The starting design was a nanobody that lay across a largely helical face of its target, an HTH luxR-type domain-containing protein from Erysipelotrichales.

Target sequence: MLRMIHCGKTVKQENQEHRRVDLCVEKLSGREWDIIGAIAYGMSNREIAEKMIFTEGTIRNYLSIILEKLQLRDRTQLAIWYLQSGAKLQPTY

Starting nanobody: EVQLVESGGGLVQAGDSLRLSCTASGRLSSYYVMAWFRQAPGKEREFVSVITSRNGNTDYADSVRGRFSISADSAKNTVYLQMNSLKPEDTAVYYCAVFEFKFRGGSPPGFPEAHWGQGTQVTVSS

Here is the predicted structure of the unmutated complex.
Amino acid sequence: MLRMIHCGKTVKQENQEHRRVDLCVEKLSGREWDIIGAIAYGMSNREIAEKMIFTEGTIRNYLSIILEKLQLRDRTQLAIWYLQSGAKLQPTY
Amino acid sequence: EVQLVESGGGLVQAGDSLRLSCTASGRLSSYYVMAWFRQAPGKEREFVSVITSRNGNTDYADSVRGRFSISADSAKNTVYLQMNSLKPEDTAVYYCAVFEFKFRGGSPPGFPEAHWGQGTQVTVSS
Repeated sequence: MLRMIHCGKTVKQENQEHRRVDLCVEKLSGREWDIIGAIAYGMSNREIAEKMIFTEGTIRNYLSIILEKLQLRDRTQLAIWYLQSGAKLQPTY
Repeated sequence: EVQLVESGGGLVQAGDSLRLSCTASGRLSSYYVMAWFRQAPGKEREFVSVITSRNGNTDYADSVRGRFSISADSAKNTVYLQMNSLKPEDTAVYYCAVFEFKFRGGSPPGFPEAHWGQGTQVTVSS
């Protein structure tokens, strides 16, 4: 089942970029998802590195790749995207 | 089970202020954030503001930045949204949310588990 989650709008043709954004989300690894969640929770790169047993440099590299894949500008936009996208997946009682 | 109760909504005029509050009760994991979302008629629910439980860091949607302020009383699991310089465009049902983080590796997609309040209506007349 494909989730209806996208990375946002682009300056290119909306239909083509929408499909590419969906593919970008599908290509996120479990590790990348964990890093995204930690960033949205407000952890620093040092805190994430300690928790996942990585270096800060490794976390910076992951963040750069994640931002590029999702076409987001910075950590703040990534955190907002994560929460907004989760909100669209209606919670169950 | 986490329960969320919002209050403070109402009918005001453009330029007025309102303060919303939301109290979370029940057990929460060690890792959560509290947020405000809003939904105007015919629109999708949209992010307004978030505050992180661990250190009080805040963030805002661009449409409210500089006008709204989120704060928390972590001892009471309560968040507040101070809304200043209200505009008719701010008219919406405002929802309090708690996002719990479980830090899982692998599949499925790792979007956070959200718990929602019933919402409180804010109406801003021109």

The structures and all effects on binding came from computer prediction, and nothing was measured. Numbering is sequential along each chain rather than by an antibody scheme, and substitutions are always in the binder.

The binder's Tyr31, Val33, Thr52 and Arg54 gathered around target Tyr41, with Arg54 also forming a salt bridge to target Glu47. Its Val33, Phe37, Val50 and Phe99 enclosed target Leu83, while the framework backbone hydrogen-bonded to target Gln84. The long CDR3 spread Phe101, Phe103 and Phe111 over the neighbouring helices. This design was the first incumbent, the best so far, on which each mutant was built and against which it was judged.

In the computational screen, Pro108 to Leu with Pro109 to Glu was predicted to weaken binding. Leu108 reached target Asp34 and Gly37, but Glu109 gave up the proline's contact with target Trp33. Binder Thr52 also stopped resting on target Tyr41, so the disturbance extended beyond CDR3.

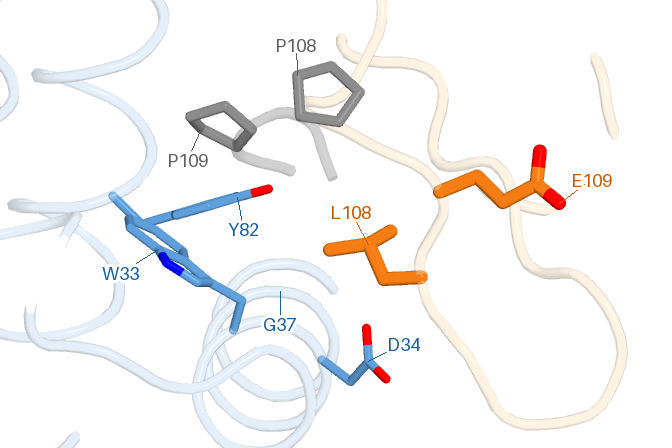
Pro108 to Leu and Pro109 to Glu near target Trp33, Asp34 and Gly37, with old side chains gray, new ones orange and target residues blue. In every panel, a dashed line is a polar contact in that particular model; some don't hold up in repeat predictions, and the text doesn't count them.

With Phe101 to Asn and Pro109 to Val, binding was expected to fall below the incumbent's. Phe101 had covered target Gly37, Ala40, Tyr41 and Tyr82, a surface plausibly ill suited to a polar amide. The mutant could not be placed reliably, however, and neither substitution can be singled out.

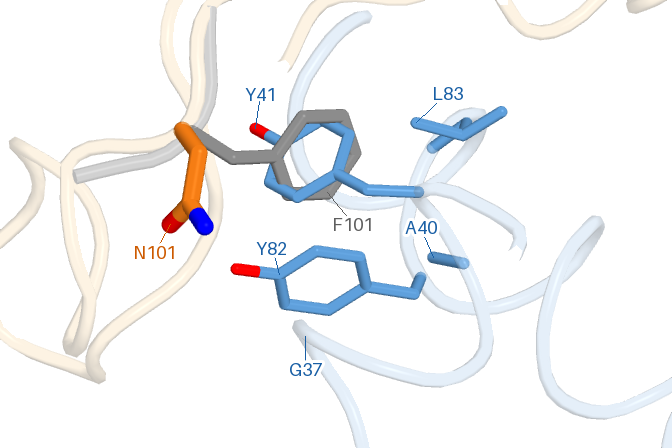
Phe101 to Asn, with target Gly37, Ala40, Tyr41 and Tyr82.

Predicted engagement of the target waned sharply with Phe99 to Gly, and no trustworthy pose emerged. Removing the ring that lay against target Leu83 probably opened a cavity in the hydrophobic centre and loosened the base of CDR3.

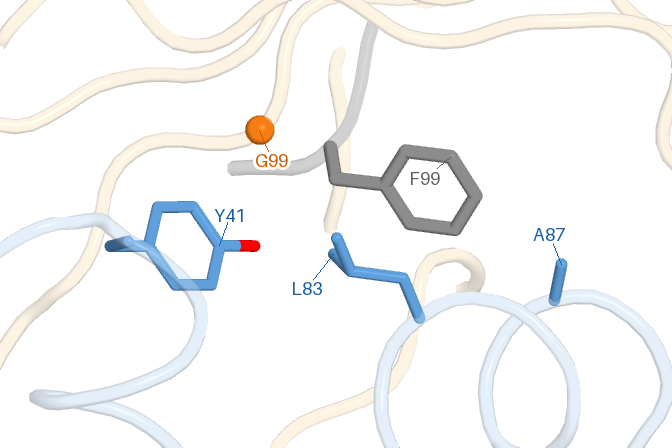
Phe99 to Gly, with target Tyr41, Leu83 and Ala87.

Phe103 to Tyr with Ala114 to Thr was predicted to weaken binding. The phenylalanine had lain on target Ala38, Tyr41 and Lys51, whereas the tyrosine only grazed target Asp34 and Lys51, perhaps for want of room for its hydroxyl. Thr114 found target Gln90, but the framework lost its hydrogen bonds to target Gln84.

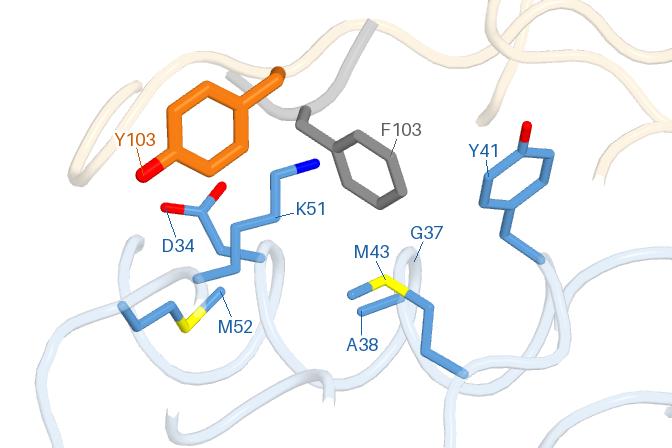
Phe103 to Tyr, with target Asp34, Ala38, Tyr41 and Lys51.

Once Asp59 was changed to Lys, binding was expected to increase. This CDR2 position kept its contact with target Thr76 and now reached Ala79 as well, suggesting that lysine's long aliphatic stem covered the helix better than a short carboxylate. The mutant became the incumbent.

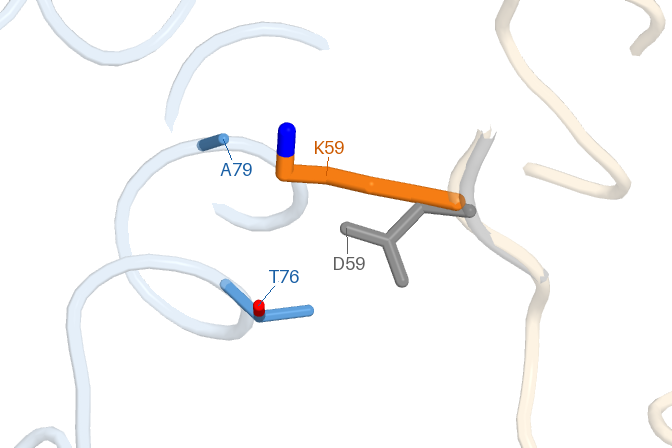
Asp59 to Lys, with target Thr76 and Ala79.

Modelled engagement declined with Pro108 to Leu alone. Where the proline had made no lasting contact, the leucine met target Asp34, Met43, Lys51 and Met52. But binder Thr52 came away from target Tyr41, and Phe111 from target Trp33, so the new packing apparently came at the expense of old.

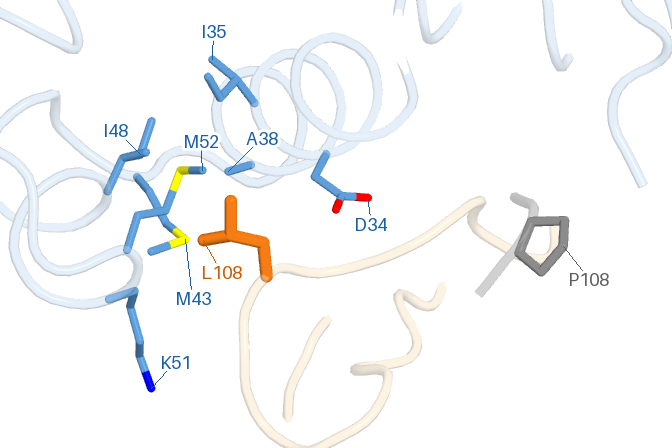
Pro108 to Leu, with target Asp34, Met43, Lys51 and Met52.

Gly105 to Tyr with Phe111 to Tyr was predicted to leave binding about the same. Position 105 skimmed target Asp34 either way. Tyr111 lost target Val25 and Trp81 but still lay on Trp33, Tyr82 and Leu89, preserving much of the aromatic packing. The incumbent stood, as it did after every tie.

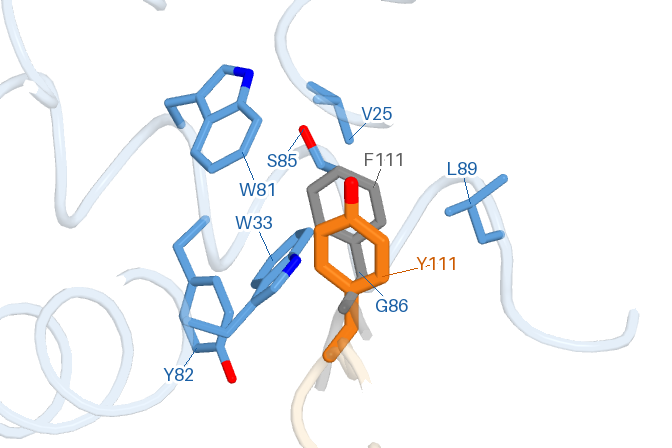
Phe111 to Tyr, with target Val25, Trp33, Trp81, Tyr82 and Leu89.

For Ser107 to Asp, binding was expected to stay level. The serine had only brushed target Gly30 and the aspartate had no steady partner, so little seemed to be at stake.

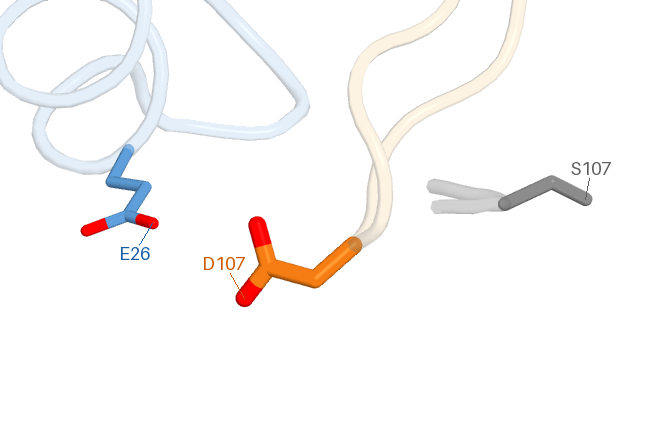
Ser107 to Asp, with target Glu26.

Predicted engagement dropped steeply with Thr52 to Ala and Lys59 to Asp. Ala52 lost the hydrogen bond to the backbone of target Tyr41 and most of the packing there. Asp59 hydrogen-bonded to target Thr76 but no longer reached Ala79. Undoing the earlier gain presumably explains some of the loss, and trimming position 52 may have added to it.

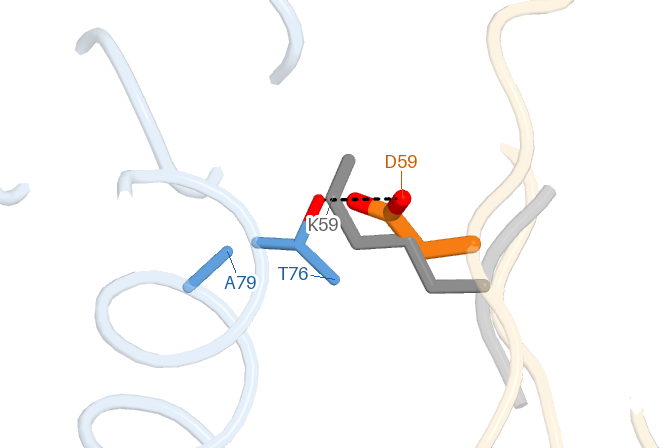
Lys59 to Asp, with target Thr76 and Ala79.

The screen predicted little change in binding for Arg54 to Lys. The lysine kept the salt bridge to target Glu47 and the contact with Tyr41, and added Met43, although binder Thr52 lost its hydrogen bond. Either long, positive side chain seemed to serve.

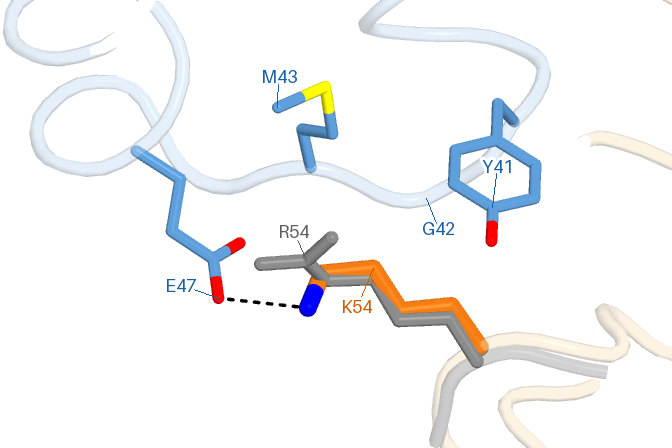
Arg54 to Lys, with target Tyr41, Met43 and Glu47.

With Val33 to Trp and Phe111 to Val, binding was expected to decrease. The new tryptophan added target Ala40 and Tyr82 to its contacts, but CDR2 rearranged around target Tyr41, with Ser53 and Arg54 hydrogen-bonding in place of Thr52. Val111 fell short of target Val25, Trp81 and Tyr82. Crowding at one site or underfilling at the other could have been responsible.

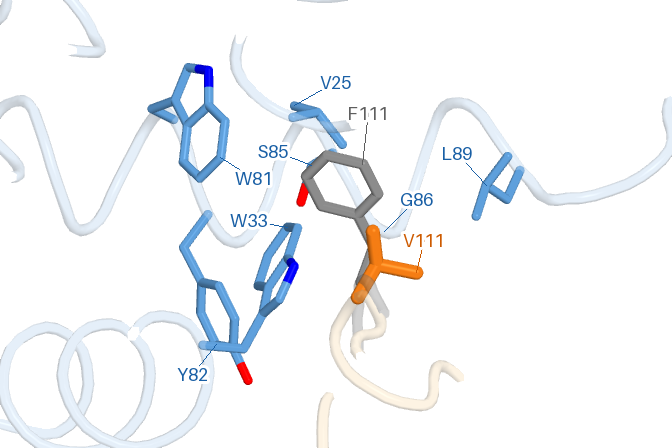
Phe111 to Val, with target Val25, Trp33, Trp81 and Tyr82.

Modelled engagement held steady with Phe101 to Val and Ala114 to Gln. Val101 retained only target Gly37, while position 114 exchanged a backbone hydrogen bond to target Gln90 for a side-chain bond to the backbone of target Gly86. Either the ring at 101 was dispensable or the glutamine compensated.

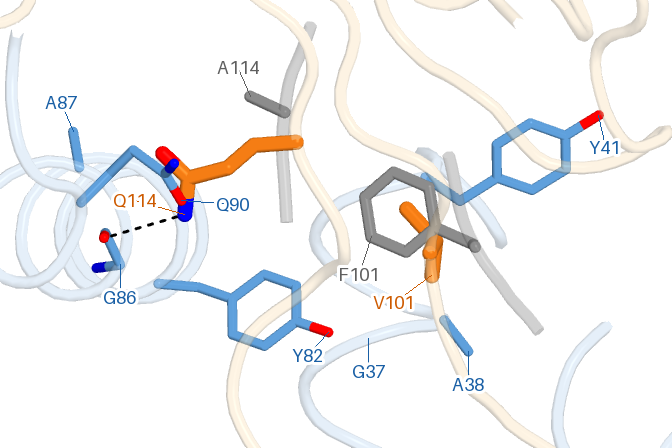
Phe101 to Val and Ala114 to Gln, with target Gly37, Tyr41, Gly86 and Gln90.

Pro109 to Leu with Ala114 to Ser was predicted to make no real difference to binding. These positions let go of target Trp33 and Gln90 respectively, while binder Pro108 settled onto target Asp34 and Gly37. The loop appeared able to trade one peripheral contact for another.

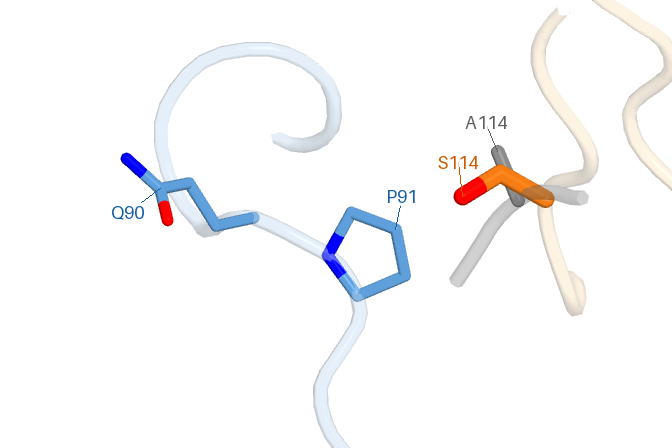
Ala114 to Ser, with target Gln90 and Pro91.

With Thr52 to Gln and Glu113 to Lys, binding was expected to rise. The longer Gln52 hydrogen-bonded to the backbone of target Ile39 and Ala40, where a helix ends and carbonyls tend to be exposed, and rested on Tyr41 and Gly42. Binder Lys59 gained a hydrogen bond to target Thr76. Position 113 only grazed target Gln90 before and after, so the contacts point to the glutamine, though the charge reversal may have helped. Both substitutions were carried forward.

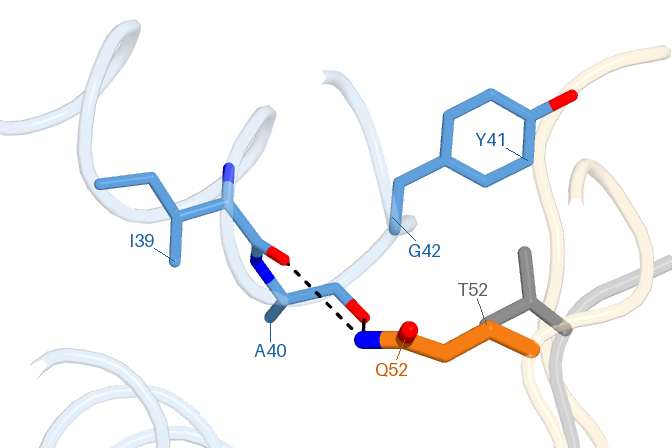
Thr52 to Gln, with target Ile39, Ala40, Tyr41 and Gly42.

Predicted engagement waned with Gln52 to Phe and Phe103 to Tyr. Phe52 lay on target Ala40, Tyr41 and Gly42 but could not supply the glutamine's hydrogen bonds. Tyr103 again withdrew from target Ala38 and Tyr41. Both changes plausibly hurt, despite a new salt bridge between binder Asp62 and target Arg73.

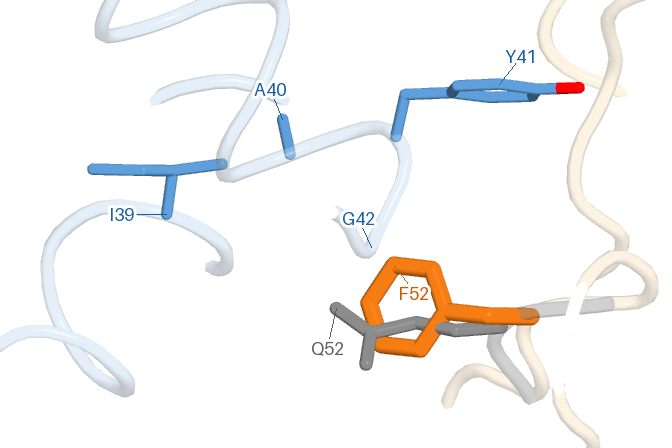
Gln52 to Phe, with target Ile39, Ala40, Tyr41 and Gly42.

Gly105 to Asp with Gly110 to Pro was predicted to leave binding essentially unchanged. The glycines' backbone hydrogen bonds to target Asp34 and Tyr82 disappeared, and Pro110 leaned on target Trp33 instead, which may have offset the loss.

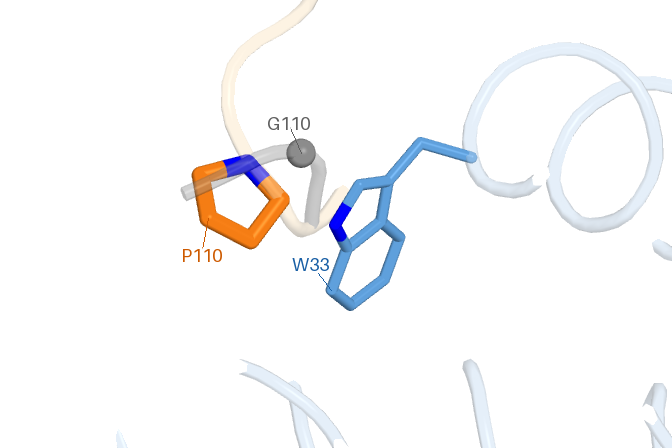
Gly110 to Pro, with target Trp33.

Once Pro108 to Leu was combined with Pro112 to Ala, binding was expected to exceed the incumbent's. The pose shifted, and the previously idle position 108 sank into a largely hydrophobic pocket formed by target Ile35, Ala38, Met43, Ile48 and Met52, edged by Asp34 and Lys51. Ala112 stayed against target Tyr82, and its backbone now hydrogen-bonded there rather than to Gln90. Binder Ser107 bonded to the backbone of target Lys51, Arg104 met target Tyr93, and Asp62 paired with target Arg73.

Since Leu108 had fared worse before, replacing Pro112 may have freed the loop to seat it, although the incumbent had also acquired Gln52 and Lys113 in the meantime. This mutant became the incumbent.

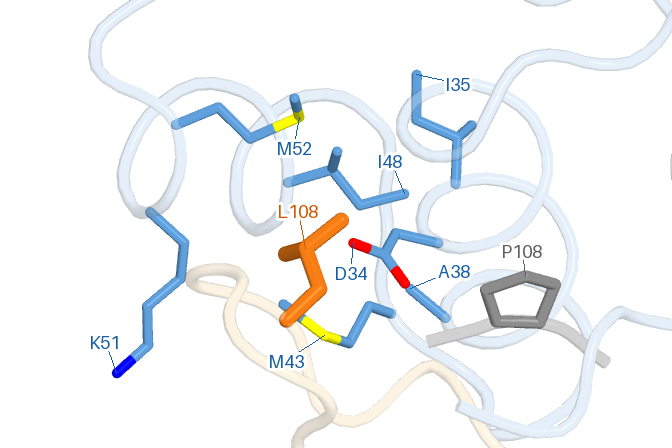
Pro108 to Leu, with target Ile35, Ala38, Met43, Ile48 and Met52.

Modelled engagement fell with Tyr32 to Trp and Leu108 to Pro. Either ring at 32 hardly touched target Tyr41, whereas the proline vacated the pocket. The pose shifted again, and binder Arg104 and Ser107 lost their holds on target Tyr93 and Lys51. This suggests that the leucine anchored the rearranged loop, though the reversal was not tested alone.

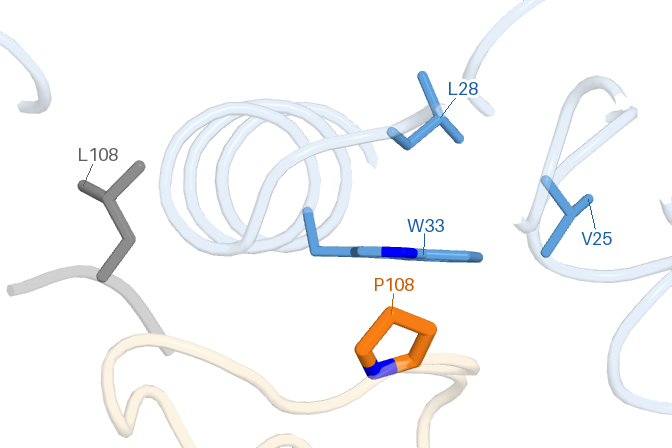
Leu108 to Pro, with target Val25, Leu28 and Trp33.

Lys59 to Arg with Gly110 to His was predicted to weaken binding. Arg59 kept the hydrogen bond to target Thr76, but lost Ala79 and brought its charge close to target Arg75, a likely repulsion. His110 forfeited the backbone hydrogen bond to target Tyr82, as did nearby Ala112, and Arg104 and Ser107 again lost contacts. The cost cannot be divided between the substitutions.

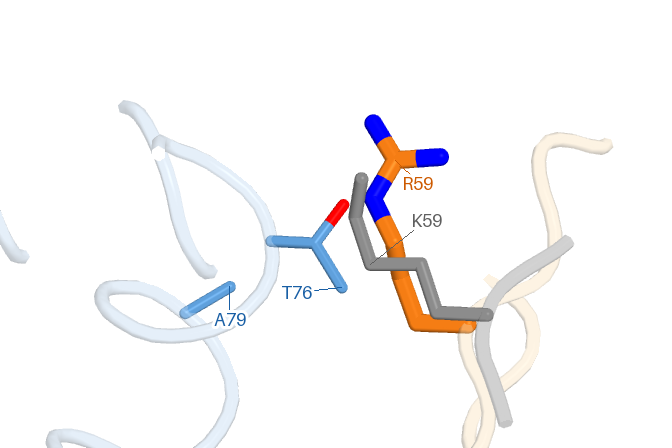
Lys59 to Arg, with target Thr76 and Ala79.

The best design overall therefore carried Thr52 to Gln, Asp59 to Lys, Pro108 to Leu, Pro112 to Ala and Glu113 to Lys. Its interface was confidently modelled, and it was predicted to bind far better than the start.

Final nanobody: EVQLVESGGGLVQAGDSLRLSCTASGRLSSYYVMAWFRQAPGKEREFVSVIQSRNGNTKYADSVRGRFSISADSAKNTVYLQMNSLKPEDTAVYYCAVFEFKFRGGSLPGFAKAHWGQGTQVTVSS

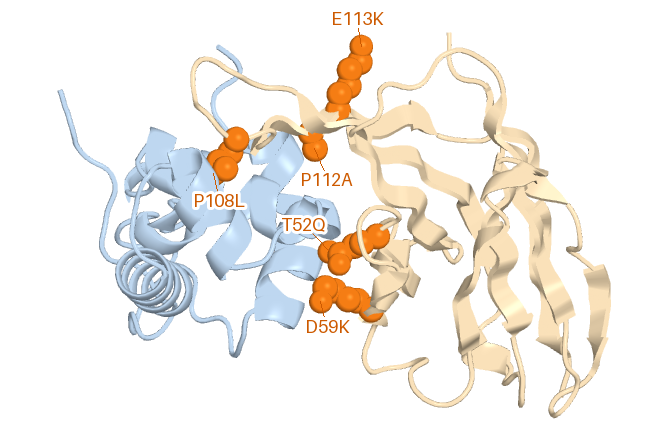
The final complex, with the target pale blue, the binder pale orange and side chains that differ from the start as orange spheres.

The predictions favored a binder that kept hydrophobic side chains around target Leu83 and Tyr41, notably Phe99, with its framework backbone bonded to target Gln84. In CDR2 they favored a long hydrogen-bond donor at 52 for the backbone of target Ile39 and Ala40, a positive residue at 54 for target Glu47, and lysine at 59 across target Thr76 and Ala79. In CDR3 they favored leucine at 108 in the pocket around target Met43, Ile48 and Met52, but only in a loop that also had Ala112. Positions 105, 107 and 114 appeared more forgiving, at least before the pose shifted.

The clearest thing to avoid was stripping the ring from 99. Mutants with alanine or phenylalanine at 52, aspartate or arginine at 59, or tyrosine at 103 were also disfavored, though mostly alongside another substitution. Added contacts alone were a poor guide, since several mutants that gained them disturbed existing ones and were predicted to bind less well.